# Minibinder edits against a bacterial DUF2442 domain-containing protein

Target sequence: MFTELIEISEESLTVTLDDGRALSVPLAWYPRLLAGSQQERENCKLIGDGEGIHWPALDEDISIEGLLAGRRSAESDASLARWLEKRQTQS

Starting minibinder: QIIVNLPKGILIADKKSKNIAELTYITKDGSVMIIRYDLKKMKTDLTIEELMKKIVKEQTEIFNQ

Modelled complex:
Amino acid sequence: MFTELIEISEESLTVTLDDGRALSVPLAWYPRLLAGSQQERENCKLIGDGEGIHWPALDEDISIEGLLAGRRSAESDASLARWLEKRQTQS
Amino acid sequence: QIIVNLPKGILIADKKSKNIAELTYITKDGSVMIIRYDLKKMKTDLTIEELMKKIVKEQTEIFNQ
């Protein structure tokens, strides 16, 4: 199965697959997506022939297998905090 | 053919129509996941009721593991 459509809001990430399934998960599972602007969230590209999704502006990757298994971001609190601090100082 | 990667969690609600099933799960950490099945796009002869029966059976097997 491969990703057909990606829909993102402040509340959720929804992925529609080419096998007739769609999965919605809380956006808060992926703190970098939650911290991004709507434009940054919508700026994504498929990788691995649709097995994964990459957000260039947020440097975030999500595998479809992981999403279906209910896996959230594995990034540590310290890593996230460093990334957030870097975003603030660069703006 | 109908391999369903079910969310690991407890099914708390479902909404069904002729060709659509939408299932709501709560995961171990209390998060809400929603999975939607669209039979028109699936390669299957199943009805919605037959699909739900398969999902419930597979979910029970996962839970008992």

All structures and effects on binding described here are a prediction model's presumably reasonable guesses, and none was measured.

## Strand 4 and nearby binder positions

In round 1, variant D38L was predicted to behave as a binder equivalent to the baseline, the starting design. Binder D38, on strand 4, formed a backbone-to-backbone hydrogen bond with target G20. Leucine kept that bond, which uses no side-chain atoms, and also rested against G20. The added contact brought no clear benefit, and the edit was not kept.

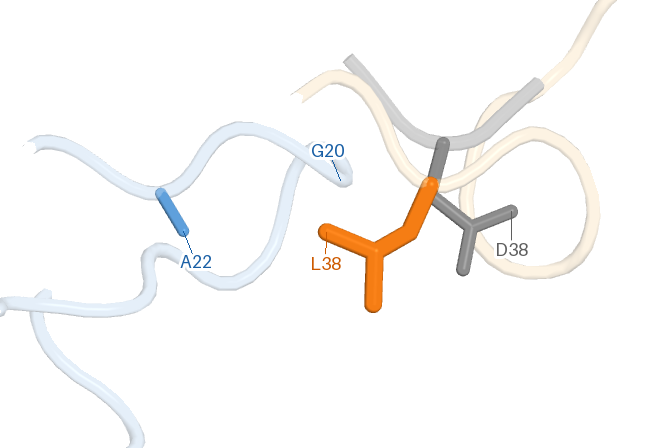
D38L beside target G20 and A22, with the old side chain in gray, the new one in orange and target residues in blue. Dashes in these pictures mark polar contacts in a single prediction; some don't hold up in repeat predictions, and the text doesn't count them.

Round 2 compared N5S with the baseline, and predicted binding was a tie. On binder strand 1, N5 only grazed target M1, R21 and L68. The shorter serine still brushed R21 and L68, so exchanging one small polar side chain for another apparently disturbed little. N5 stayed.

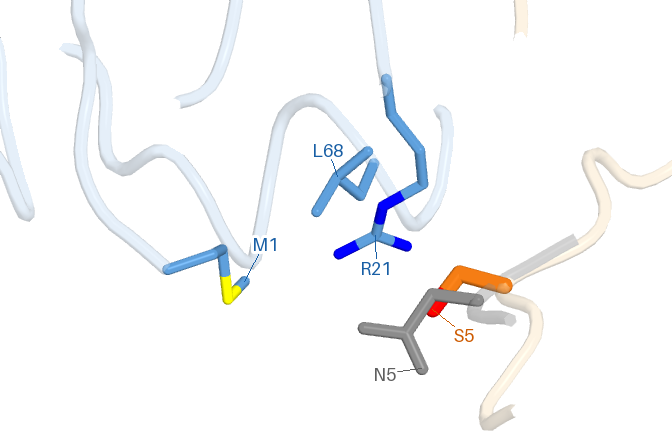
N5S with target M1, R21 and L68.

In the V32Y variant of round 3, the modelled interaction with the target was preserved. Binder V32 sat in a loop, in glancing contact with target S24, V25 and P26. Tyrosine offered a large ring and a hydroxyl group but engaged those residues no more closely, and it was not adopted.

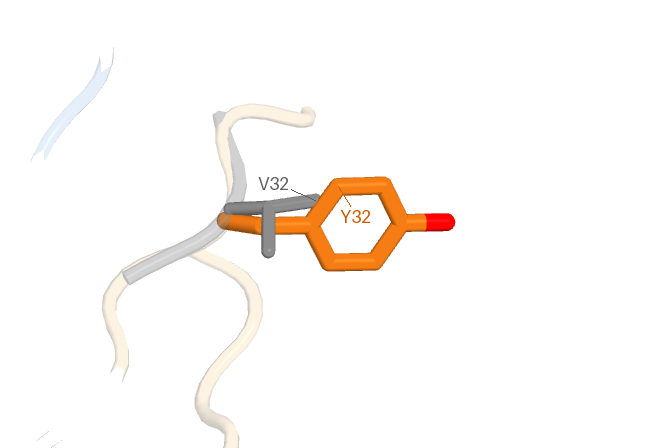
V32Y, with no target residue close enough to be drawn.

The D38H form in round 4 was predicted to perform worse against the target than the baseline. Histidine retained the backbone bond to target G20 and lay against that residue, while binder M42 lost its own contact with G20. These changes alone did not establish a cause. The edit was dropped.

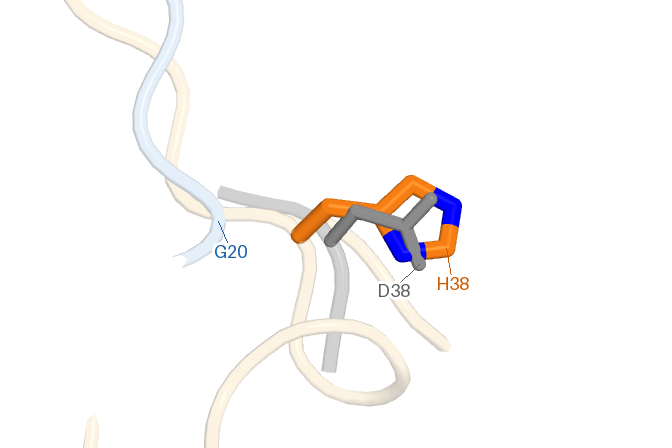
D38H next to target G20.

Variant I3V, in round 5, behaved in the prediction much like the baseline. Binder I3, on strand 1, only skimmed target R21, and valine, one carbon smaller, had no steady target contact. That marginal touch seemed dispensable, and the baseline was unchanged.

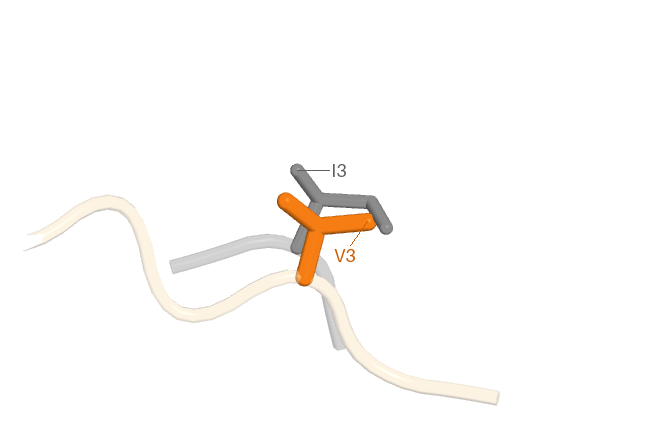
I3V, with no target residue near enough to show.

Round 6 set I3A against the baseline and gave a tie in computed binding. Alanine removed most of the side chain, along with its faint contact with target R21. This suggested that hydrophobic bulk at binder position 3 contributed little to the interface. The edit was not carried forward.

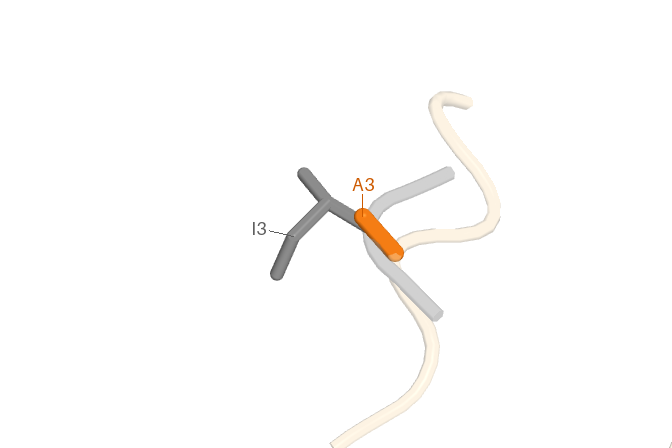
I3A, without any target residue in drawing range.

With D38E in round 7, the predicted interaction was preserved. Glutamate kept both the negative charge and the backbone bond to target G20. Binder M42 again lost contact with G20, this time without a penalty, so that loss alone could not account for the histidine result. D38 remained.

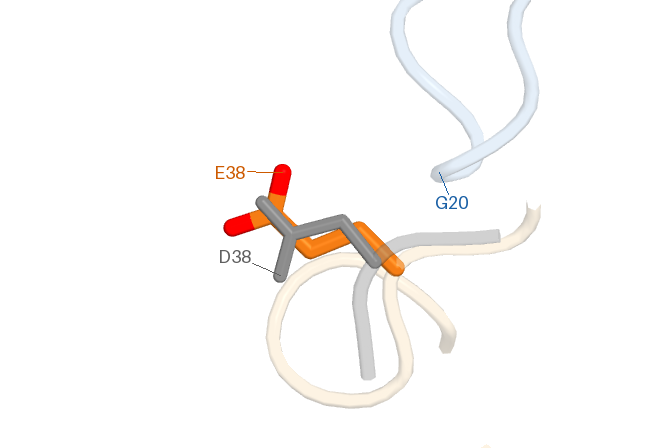
D38E alongside target G20.

In round 8, the I3W form was expected to perform on a par with the baseline. Despite its size, tryptophan found no lasting target contact to replace isoleucine's light touch on R21. Smaller and larger side chains had now fared alike, consistent with binder position 3 lying on the fringe of the interface. I3 was retained.

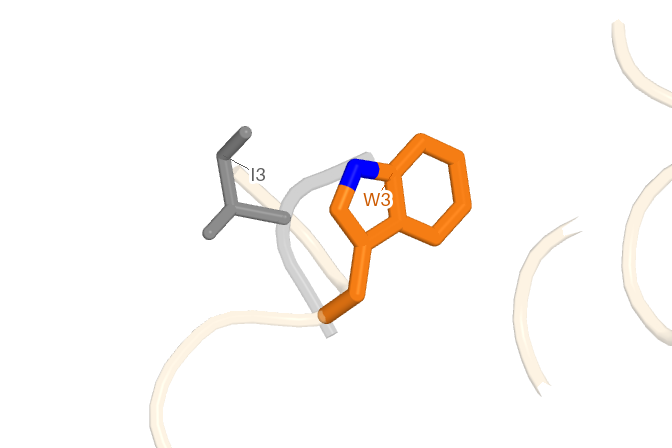
I3W, with no target residue close enough to appear.

Variant D38S behaved as a compromised binder in the round 9 prediction and was discarded. Serine maintained the backbone bond and pressed against target G20, just as leucine and histidine had. The contacts did not explain why serine and histidine fared worse while leucine and glutamate were tolerated. Neither did charge, since leucine is neutral.

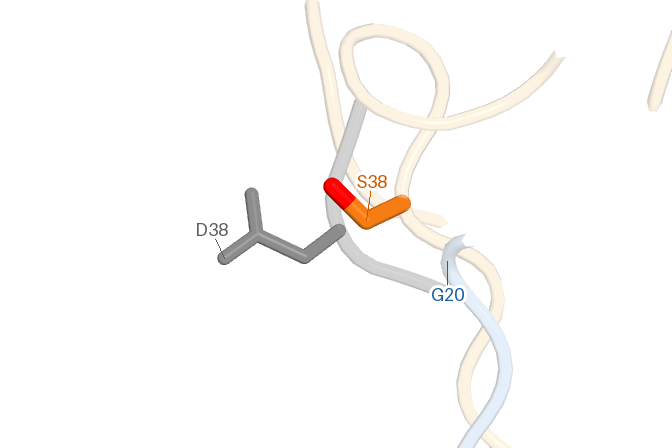
D38S with target G20.

## Around target W29 and S24

Round 10 compared M33I with the baseline, and the advantage in predicted binding went to the variant. Binder M33, on strand 4, had stretched across a largely nonpolar patch made of target L23, V25, W29 and G70. Isoleucine kept close contact only with W29. Elsewhere, binder V4 settled against target L23 and L68, binder N5 gained a backbone-to-backbone hydrogen bond with L68, and binder M42 left target G20.

The shorter, β-branched isoleucine suits a strand and may have allowed binder strand 1 to approach the target. M33I entered the baseline.

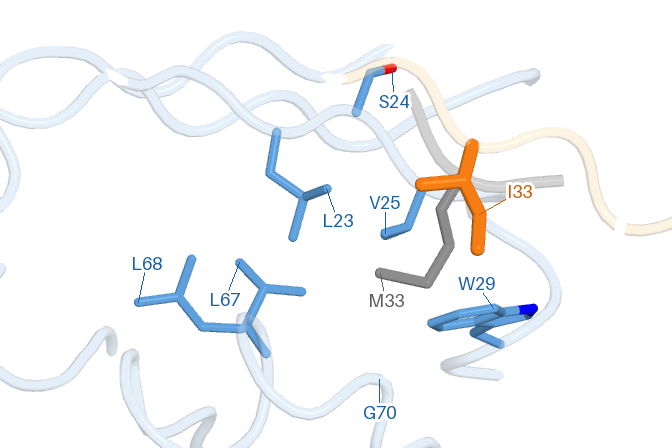
M33I among target L23, S24, V25, W29, L67, L68 and G70.

In the T27P variant of round 11, the computed interaction was strengthened. Binder T27, on strand 3, had leaned on target W29 in the starting design, but in this baseline it merely grazed target R72, as did proline. The differences lay elsewhere: binder I35 met target L23 and binder I62 met target A69, while the recently gained contacts of binder V4 and N5 disappeared.

Proline restricts the backbone and removes an amide hydrogen, so it may have changed the binder's local shape and how it sat on the target. The baseline became T27P/M33I.

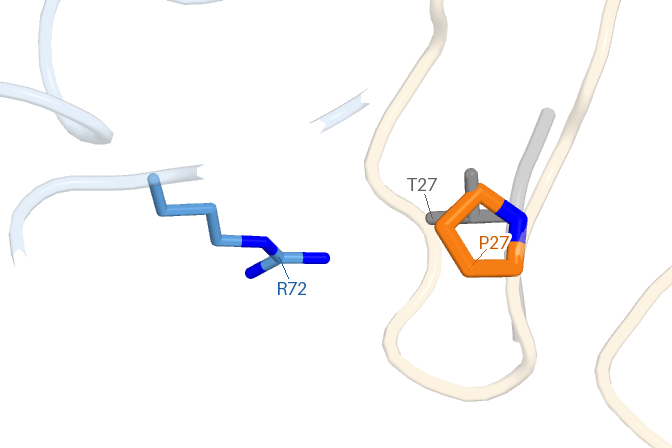
T27P near target R72.

The I34Q form in round 12 was modelled as performing on a par with the baseline. Binder position 34, on strand 4, was hydrogen-bonded backbone to backbone with target S24 whether it held nonpolar isoleucine or polar glutamine. Binder I35 picked up a contact with target R21, to no evident benefit. The edit was left out.

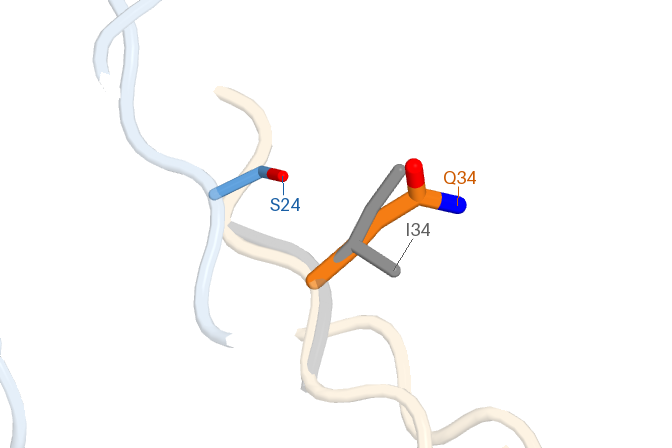
I34Q beside target S24.

In round 13, variant I33M was predicted to behave as an improved binder relative to the baseline. Isoleucine at this stage contacted target V25 and W29, and the longer, more flexible methionine also reached L68 and G70. On the binder's helix, Q59 gained a hydrogen bond to the backbone of target L68, and F63 came to rest on target A69. Binder I35 lost its contact with target L23.

This edit reversed round 10, but in a different background: isoleucine had been favored alongside T27, and methionine was favored alongside P27. A plausible reading is that proline changed the fit so that methionine and the helix could engage the target together. M33 was carried forward, leaving T27P as the baseline's only difference from the start.

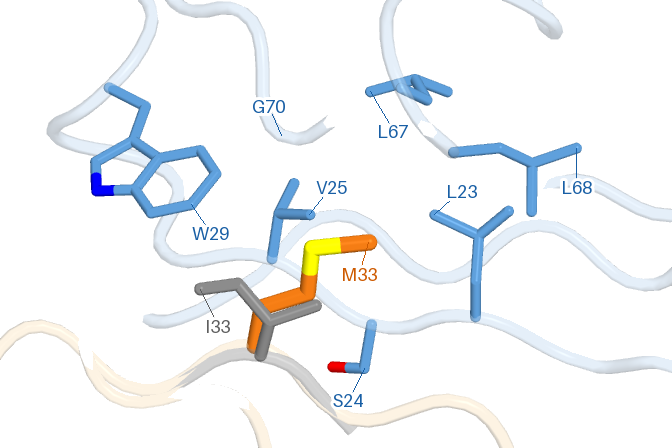
I33M with target L23, S24, V25, W29, L67, L68 and G70.

## The loop facing target R72

Round 14 weighed D29S against the baseline, and predicted binding favored the baseline. Binder D29, in a loop, formed a salt bridge with target R72. Serine, shorter and uncharged, made only fleeting contact with the arginine. Loss of the charge pairing was the likely cause, and D29 was kept.

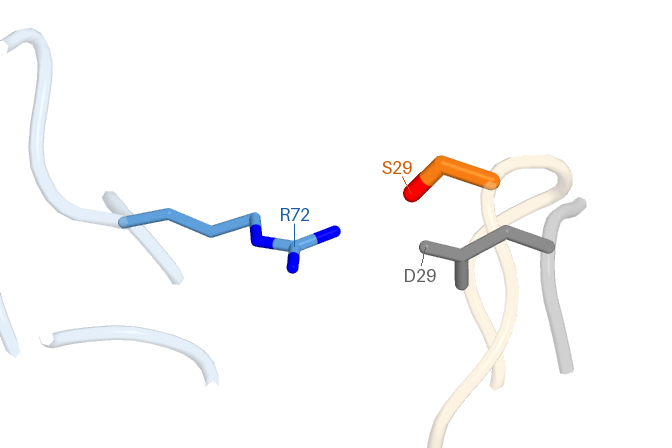
D29S and target R72.

## Strand 4 along target G20 to S24

In round 15, the R36T variant preserved the modelled interaction. Binder R36 paired with target A22 through a backbone hydrogen bond, which threonine, a residue well suited to strands, maintained. Binder K41 also gained contact with target G20. Arginine's length and positive charge appeared unnecessary here, but the baseline stayed as it was.

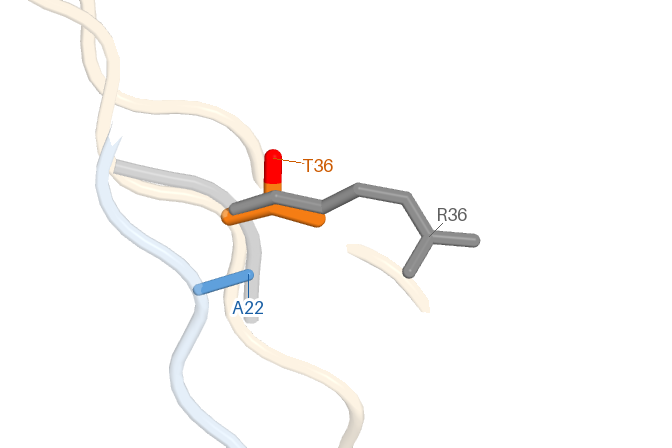
R36T next to target A22.

The I35F form of round 16 was predicted to perform about as well as the baseline. Binder I35 lay against target R21, whereas phenylalanine contacted the nonpolar L23 and L68. Binder M33 also reached L23, but binder Q59 lost its hydrogen bond to the L68 backbone. The gains and losses may have cancelled out, and the edit was not taken up.

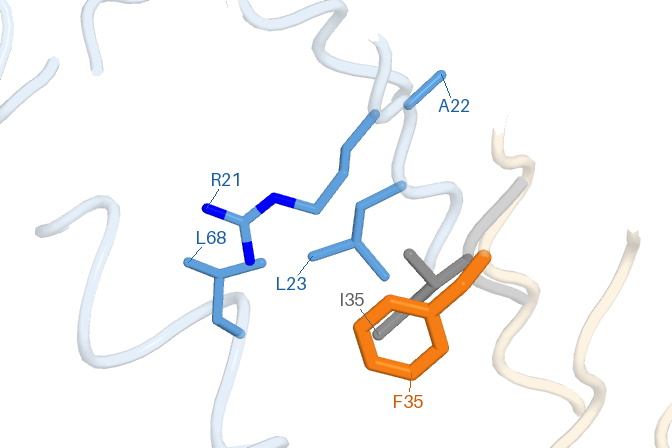
I35F among target R21, A22, L23 and L68.

Variant Y37D, in round 17, was computed to be a poorer binder than the baseline. Binder Y37 rested against target R21. Aspartate still touched R21, but no salt bridge appeared despite the opposite charges. New contacts from binder M33 to target L23 and from binder K41 to target G20 did not compensate. A broad aromatic ring probably covers arginine's long side chain better than a small carboxylate, which is also costly to remove from water. Y37 stayed.

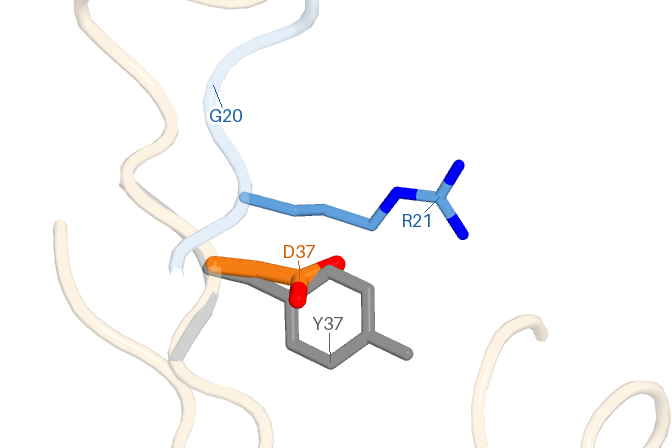
Y37D beside target G20 and R21.

Round 18 matched I34S against the baseline, with a tie in expected binding. Serine kept the backbone hydrogen bond to target S24, as glutamine had. Together, these variants suggested that binder position 34 contributed mainly through its backbone. The edit was not kept.

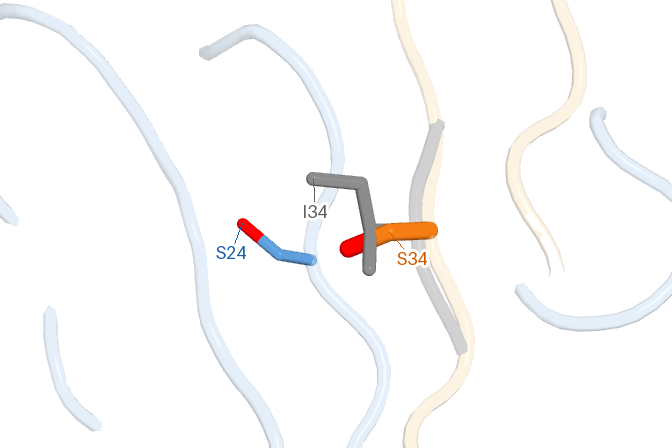
I34S with target S24.

## The whole interface

The best design overall was the baseline set in round 13: QIIVNLPKGILIADKKSKNIAELTYIPKDGSVMIIRYDLKKMKTDLTIEELMKKIVKEQTEIFNQ

It was predicted to be a far better binder than the starting design. Because the edits at position 33 cancelled, T27P alone separated the two sequences. Proline itself hardly touched the target, so its effect was probably indirect. The final interface was modelled with confidence and included contacts from the binder's helix that the start had lacked.

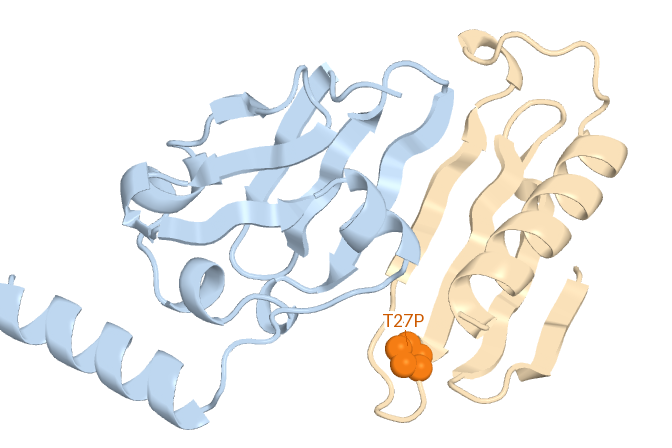
The final complex, with the target in pale blue, the binder in pale orange and the side chain changed by T27P as orange spheres.

## What the predictions favored for this target

The predictions favored a binder strand paired with the target's backbone, joining binder positions 34, 36 and 38 to target S24, A22 and G20, respectively. Side chains there had some freedom: glutamine or serine was tolerated at 34, threonine at 36, and leucine or glutamate at 38.

The clearest side-chain preferences were for acidic binder D29 opposite target R72, aromatic binder Y37 against target R21, and proline at binder position 27. With that proline, flexible, nonpolar M33 was preferred for reaching target V25, W29, L68 and G70. Either isoleucine or phenylalanine served at binder position 35. Binder S31 hydrogen-bonded to and rested on target W29, binder Q59 bonded to the backbone of target L68, and hydrophobic binder I62 and F63 covered target A69, although no alternatives were tried at those positions.

The edits tried at peripheral binder positions 3, 5 and 32 offered no predicted gain. The predictions argued against serine at 29, aspartate at 37, and histidine or serine at 38. They also cautioned against choosing position 33 in isolation, since its preferred side chain depended on the residue at 27.